Minibinder design against competence protein ComFB

The target was competence protein ComFB from Gemmatimonadota, possibly a single domain of it.

Target sequence: MKNVIELIVVQEYERLLPAVSDFCGCDLCREDVLVYALNRLTPQYVTQPTGEILTGVAMQGDQAHADVAVVLLDGFRRVRANPRPGHESRK

Starting minibinder sequence: GSQQREEREERLSEIIIEFLDRFDVHAKRALKRLKKKGASKGKVKKVKKYYKNFSKFSKKQKKRFKKNPPTLEEAFEFLREFKAFRKVIQ

All structures and effects described here were predicted computationally, and real binding may differ.

The first variant, A30F+N68V+F76E, outperformed the starting design in silico and became the best design so far. Binder positions 30 and 68 made no lasting contact with the target before or after. In binder helix 3, F76 had lain against target V70, L73, D74 and R77, while E76 stayed against L73 and D74 and formed a salt bridge with R77, which the binder's E73 gave up. A glutamate plausibly suited this partly charged patch despite the nearby D74, but none of the three mutations was tested alone.

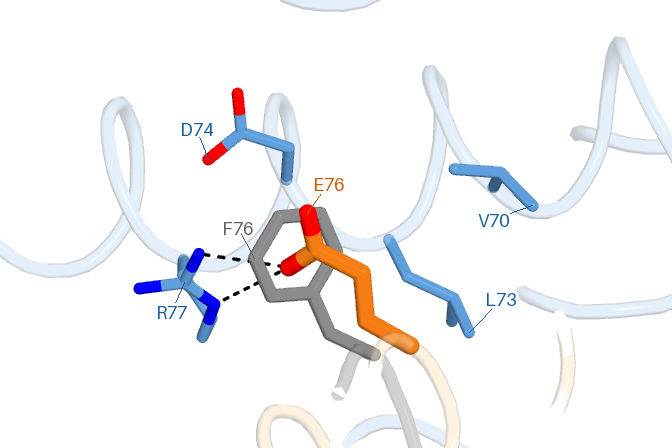
F76E with target V70, L73, D74 and R77, showing the old side chain in gray, the new one in orange and target residues in blue. These views use one predicted model apiece and draw its polar contacts as dashes; only those that persist from model to model count as bonds in the text.

R8H+F19G+E73D came out far behind in the prediction and was dropped. The variant could not be placed reliably on the target. In binder helix 1, R8 had contacted target P18, A19 and S21, and F19 had covered H65, A66 and A69; in helix 3, E73 had touched target R77. F19G was a reasonable suspect, since glycine removes the whole ring and tends to destabilize helices.

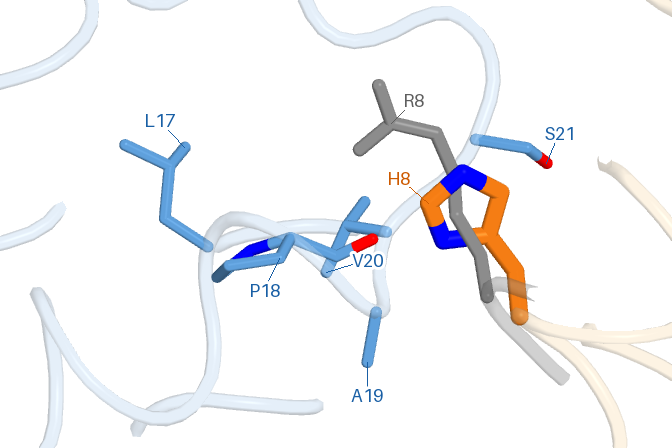
R8H beside target P18, A19, V20 and S21.

With R86F, predicted binding was improved, and the mutation was carried forward. In binder helix 3, R86 had hydrogen-bonded to target Q63 and touched A66. The phenylalanine instead rested on M59, D62 and Q63, and the binder's F82 and K83 now reached A66. Its H26 also gained a hydrogen bond to target D62. Covering the nonpolar M59 with a ring was probably worth more than the arginine's hydrogen bond.

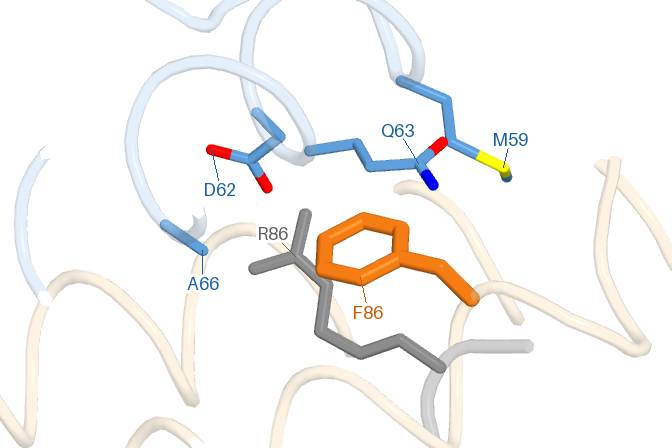
R86F among target M59, D62, Q63 and A66.

K83V, also in helix 3, underperformed the best design so far in silico and was not kept. Valine still touched target A66 and D67 but could not make the lysine's salt bridge with D67, and the binder's L79 and F86 lost contact with V70 and M59, respectively. This suggested that a long, positively charged side chain was useful beside the aspartate.

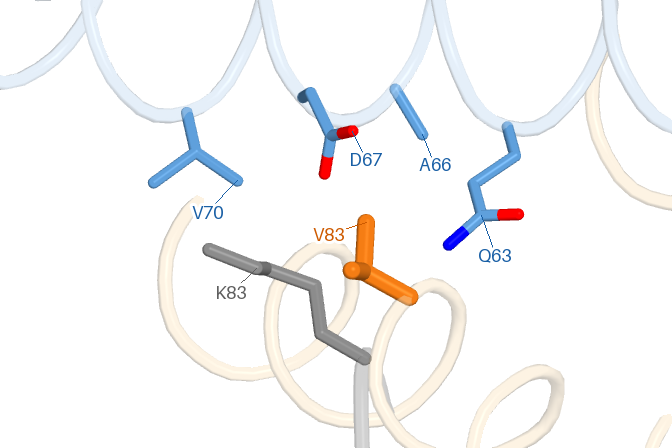
K83V facing target Q63, A66, D67 and V70.

E18K+A75V+Q90W was far inferior by the score and was discarded, having no dependable binding mode. The binder's E18, in helix 1, had formed a salt bridge with target R15, whereas A75 in helix 3 and the terminal Q90 had only grazed L73 and M59, respectively. Lysine at 18 would turn an attraction into a repulsion, although the added bulk at the other two positions may also have mattered.

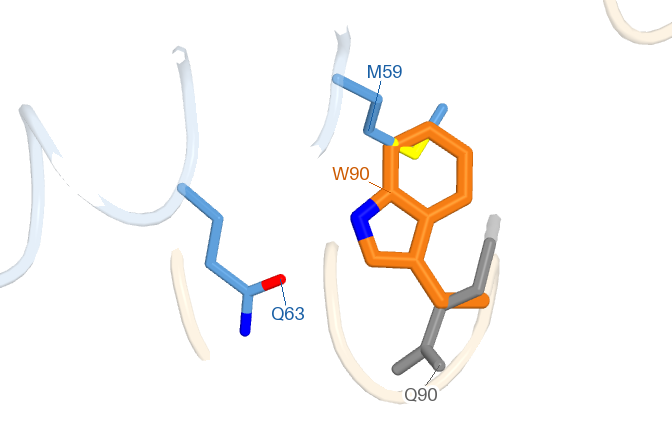
Q90W near target M59 and Q63, with the variant overlaid on the earlier design's pose.

R5E+F78Q+A84S left predicted binding essentially unchanged and was not adopted. Near the start of binder helix 1, R5 had paired with target D22, while E5 only brushed S21. Positions 78 and 84 in helix 3 stayed out of the interface. The salt bridge to D22 therefore seemed dispensable, perhaps because water competes well for charges at the edge of a site.

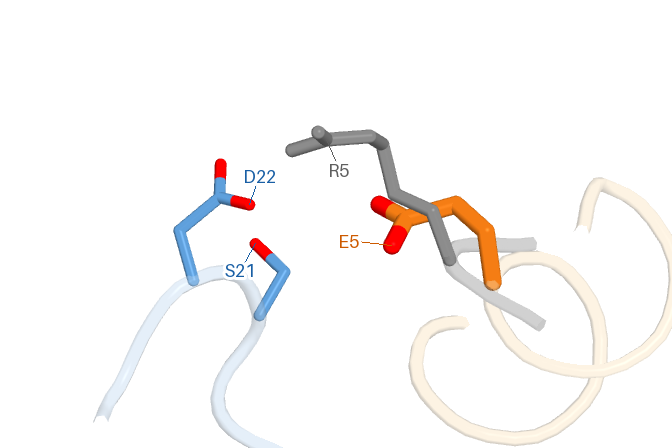
R5E next to target S21 and D22.

Predicted binding was reduced by F19M, so phenylalanine stayed. Its ring had stretched from binder helix 1 across target H65, A66 and A69, but methionine reached only A66. Alanines leave room on a helix surface, and a broad, rigid ring probably filled that room better than a thin, flexible chain, even a hydrophobic one.

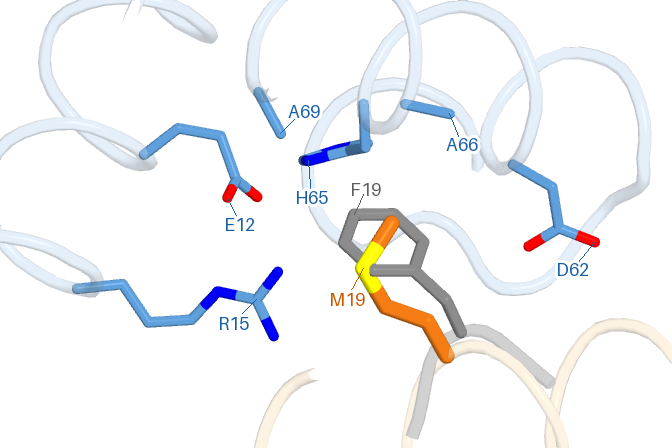
F19M with target H65, A66, A69 and surrounding residues.

R5Y+I15D+E76L underperformed by a wide margin in silico and was set aside. No convincing complex was predicted. The mutations removed the side chains that had paired binder R5 with target D22 and binder E76 with target R77. They also replaced I15, which had lain against target R15 and L16 from helix 1. Burying an aspartate against a leucine would be costly, making I15D a likely but unproven contributor.

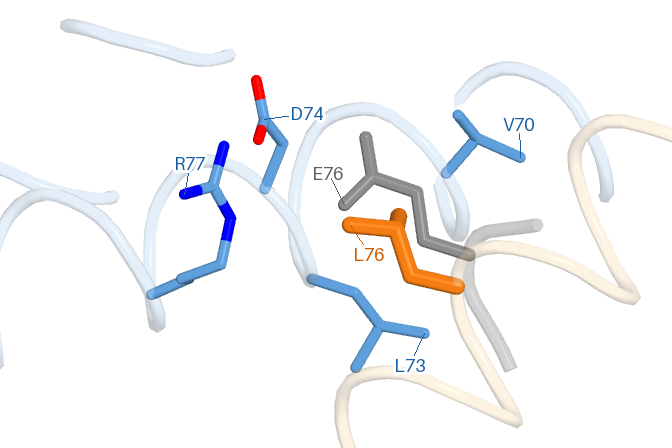
E76L alongside target V70, L73, D74 and R77.

L72I finished about level with the best design so far in the prediction and was not taken up. In binder helix 3, leucine had contacted target V20, R77 and R80. Isoleucine kept V20 and R77 and exchanged R80 for L73, while the binder's E73 gained a salt bridge with target R80. The binder's R5 and H26 lost their polar bonds to target D22 and D62, respectively. Either branched hydrophobic residue appeared to fit.

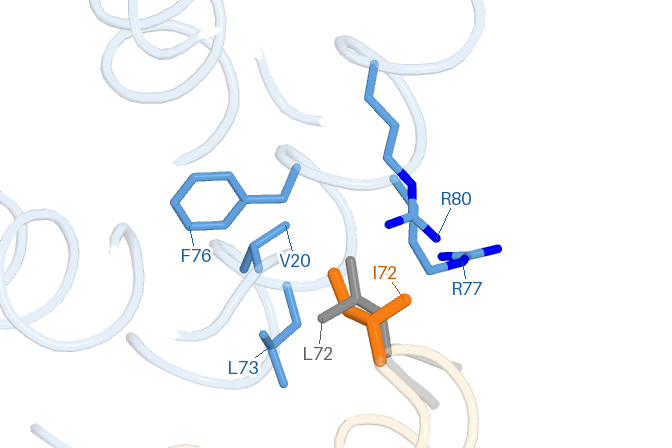
L72I against target V20, L73, F76, R77 and R80.

For R8A+L72I+F86W, predicted binding was sharply reduced, and the variant was rejected. Its position on the target was uncertain. L72I had been neutral alone, which pointed toward the other mutations or the combination. R8A shortened a binder side chain lying along target P18, A19 and S21, and F86W put a larger ring where phenylalanine had fitted against M59, D62 and Q63.

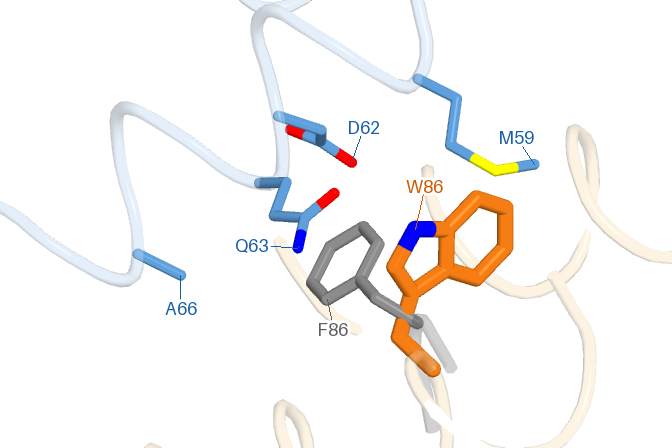
F86W by target M59, D62, Q63 and A66, with the variant overlaid on the earlier design's pose.

H26N made no appreciable difference to predicted binding, and the best design so far stood. From binder helix 1, histidine had hydrogen-bonded to target D62 and the backbone of V57, and had rested against the V57 to M59 stretch. Asparagine preserved those hydrogen bonds and the contacts with A58 and M59. Its amide apparently did the same job as the histidine ring with less bulk.

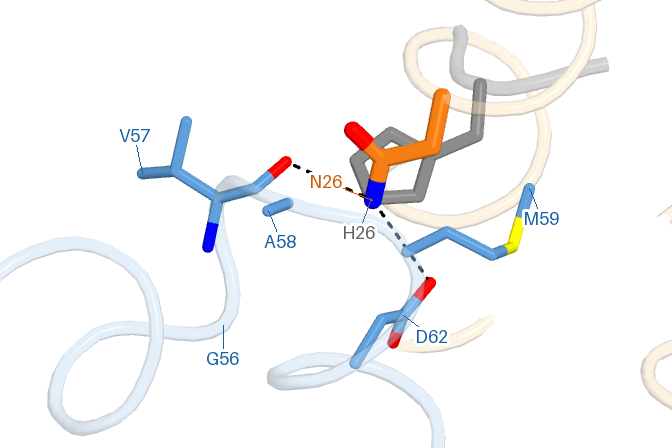
H26N at target G56, V57, A58, M59 and D62.

R5K+L72R+L79H fell far behind in the prediction and was abandoned. It had no well-defined placement on the target. R5K kept the charge facing target D22, but the helix 3 mutations were more drastic. L72R put a positive charge where leucine had met target V20, R77 and R80, and L79H put a polar ring where leucine had covered A69 and V70. Charge repulsion and lost hydrophobic contact were both plausible causes.

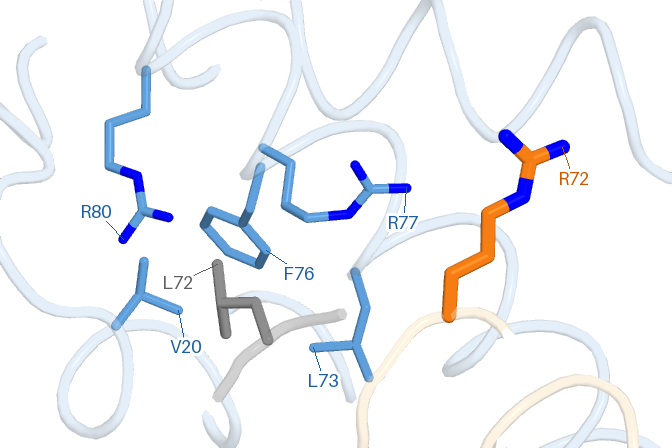
L72R near target V20, L73, R77 and R80, with the variant overlaid on the earlier design's pose.

Q90S performed about the same as the best design so far in silico and was not retained. Glutamine and serine alike only skimmed target M59 from the binder's C-terminus, so this side chain seemed to contribute little.

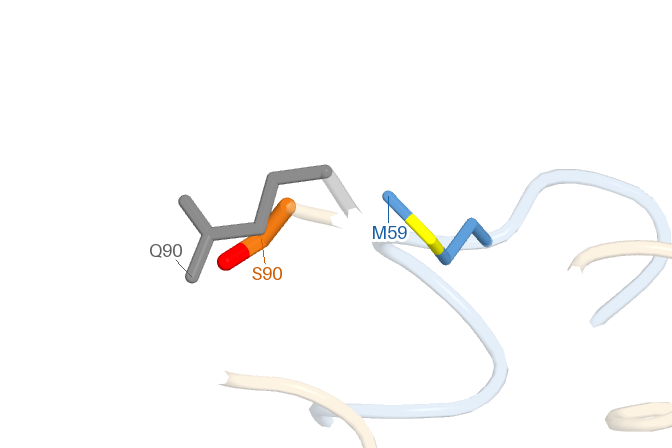
Q90S beside target M59.

R8A+H26N+L72I was superior by the score and became the best design so far. The binder's A8 kept target A19 and S21 but no longer reached P18. N26 hydrogen-bonded to the backbone of target G56 as well as to that of V57 and to D62, and I72 sat against V20, L73 and R77. H26N and L72I had each been neutral alone, so the gain could have come from R8A or from the combination. The result also made F86W the likelier culprit in R8A+L72I+F86W.

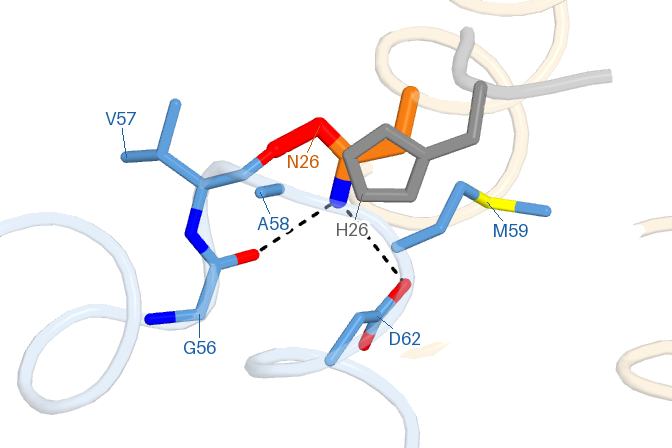
H26N with target G56, V57, A58, M59 and D62.

R22W+R29K+L79M greatly reduced predicted binding and was discarded. The model found no trustworthy arrangement for the complex. In binder helix 1, R22 had lain against target G56 and D62, close to the like charge of R15, and R29 had hardly reached V57. In helix 3, L79 had covered target A69 and V70. Tryptophan may have been too bulky beside the G56 loop, but its effect could not be separated from the others.

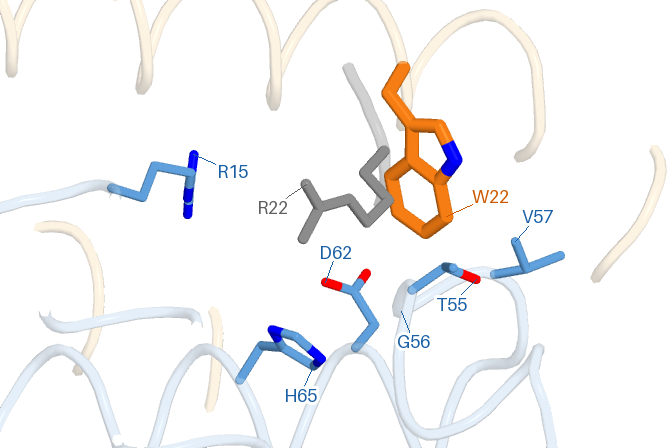
R22W near target R15, G56, V57 and D62, with the variant overlaid on the earlier design's pose.

N26L came out behind in the prediction, and the binder kept its asparagine. Leucine touched target A58, M59 and D62 but could not hydrogen-bond to D62 or to the backbone of G56 and V57. Since histidine and asparagine had both served here, the position seemed to need polar groups that could satisfy the loop backbone and the aspartate.

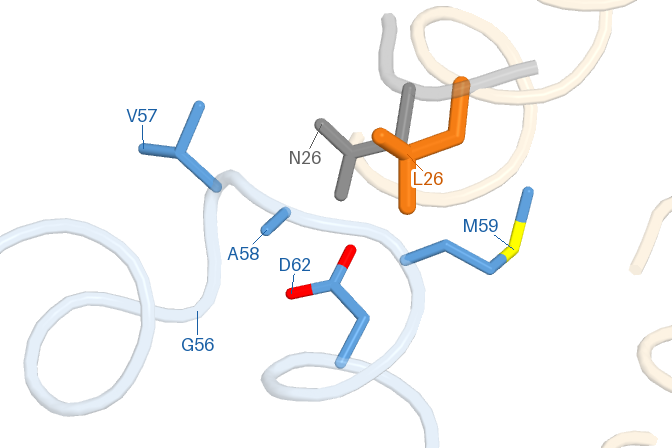
N26L facing target G56, V57, A58, M59 and D62.

N26T+I72L+K83F was markedly inferior by the score and was not carried forward. The binder's T26 kept the hydrogen bond to target D62 but lost those to the G56 and V57 backbone. F83 touched target Q63 and D67 without the lysine's salt bridge, while L72 made the same contacts as isoleucine. The losses echoed N26L and K83V, so positions 26 and 83 probably both contributed.

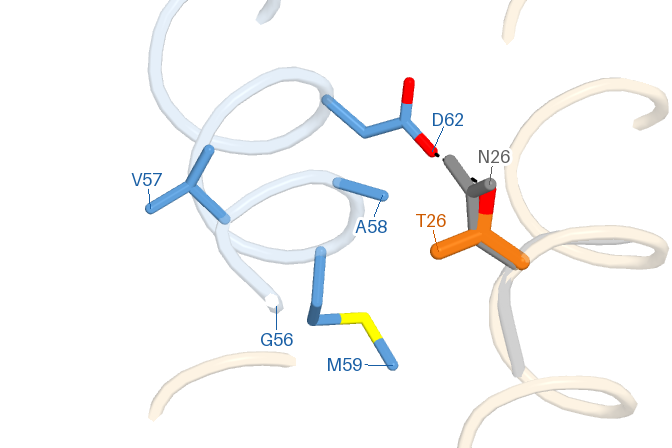
N26T beside target G56, V57, A58, M59 and D62.

E18D+F23K+F86Y heavily underperformed in silico and was dropped, with no reliable docking predicted. E18D shortened the binder side chain that had reached target R15. F23K placed a charge where a helix 1 ring had rested on target M59, and F86Y added a hydroxyl to the ring against M59, D62 and Q63. Disturbing the nonpolar cover over M59 was one possible explanation, though no mutation was isolated.

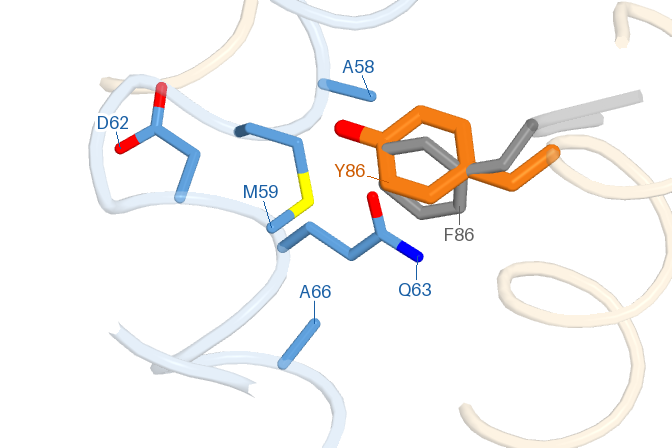
F86Y among target A58, M59, D62, Q63 and A66.

The best design overall carried R8A+H26N+A30F+N68V+L72I+F76E+R86F. It was far superior to the starting design by the score, and its interface was predicted with confidence.

Final minibinder sequence: GSQQREEAEERLSEIIIEFLDRFDVNAKRFLKRLKKKGASKGKVKKVKKYYKNFSKFSKKQKKRFKKVPPTIEEAEEFLREFKAFFKVIQ

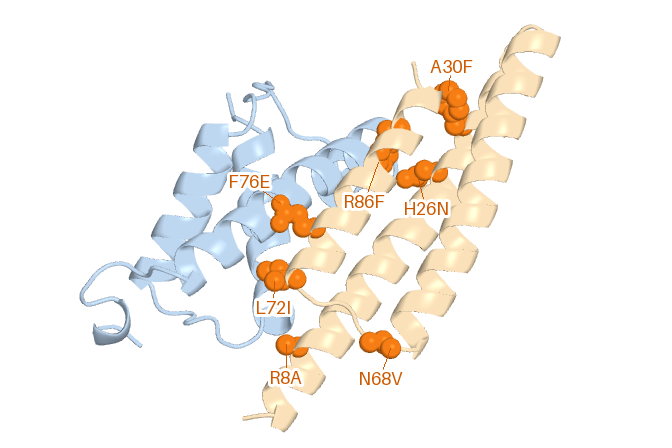
The final complex, with the target in pale blue, the binder in pale orange and side chains that differ from the start as orange spheres.

The predictions favored a binder whose helices 1 and 3 combined hydrophobic cover with a few well-placed polar groups. Single mutations gave the clearest support for four binder positions: phenylalanine at 19 over target H65, A66 and A69; phenylalanine at 86 against M59; asparagine or histidine at 26 bonding to D62 and the neighboring loop backbone; and lysine at 83 paired with D67. Leucine or isoleucine suited position 72, near target V20 and R77.

Evidence from combined mutations was less certain. It favored keeping the binder's I15, F23 and L79 hydrophobic, against target L16, M59 and V70 respectively, and having glutamates at 18 and 76 opposite target R15 and R77. Binder positions 5, 8 and 90 tolerated substitution.

The predictions argued against thinning the ring at binder position 19 and against replacing the polar side chains at 26 or 83 with hydrophobic ones. More tentatively, they disfavored rings larger than phenylalanine at 86, charged or polar residues on the hydrophobic patches, and new positive charges facing the target's arginines.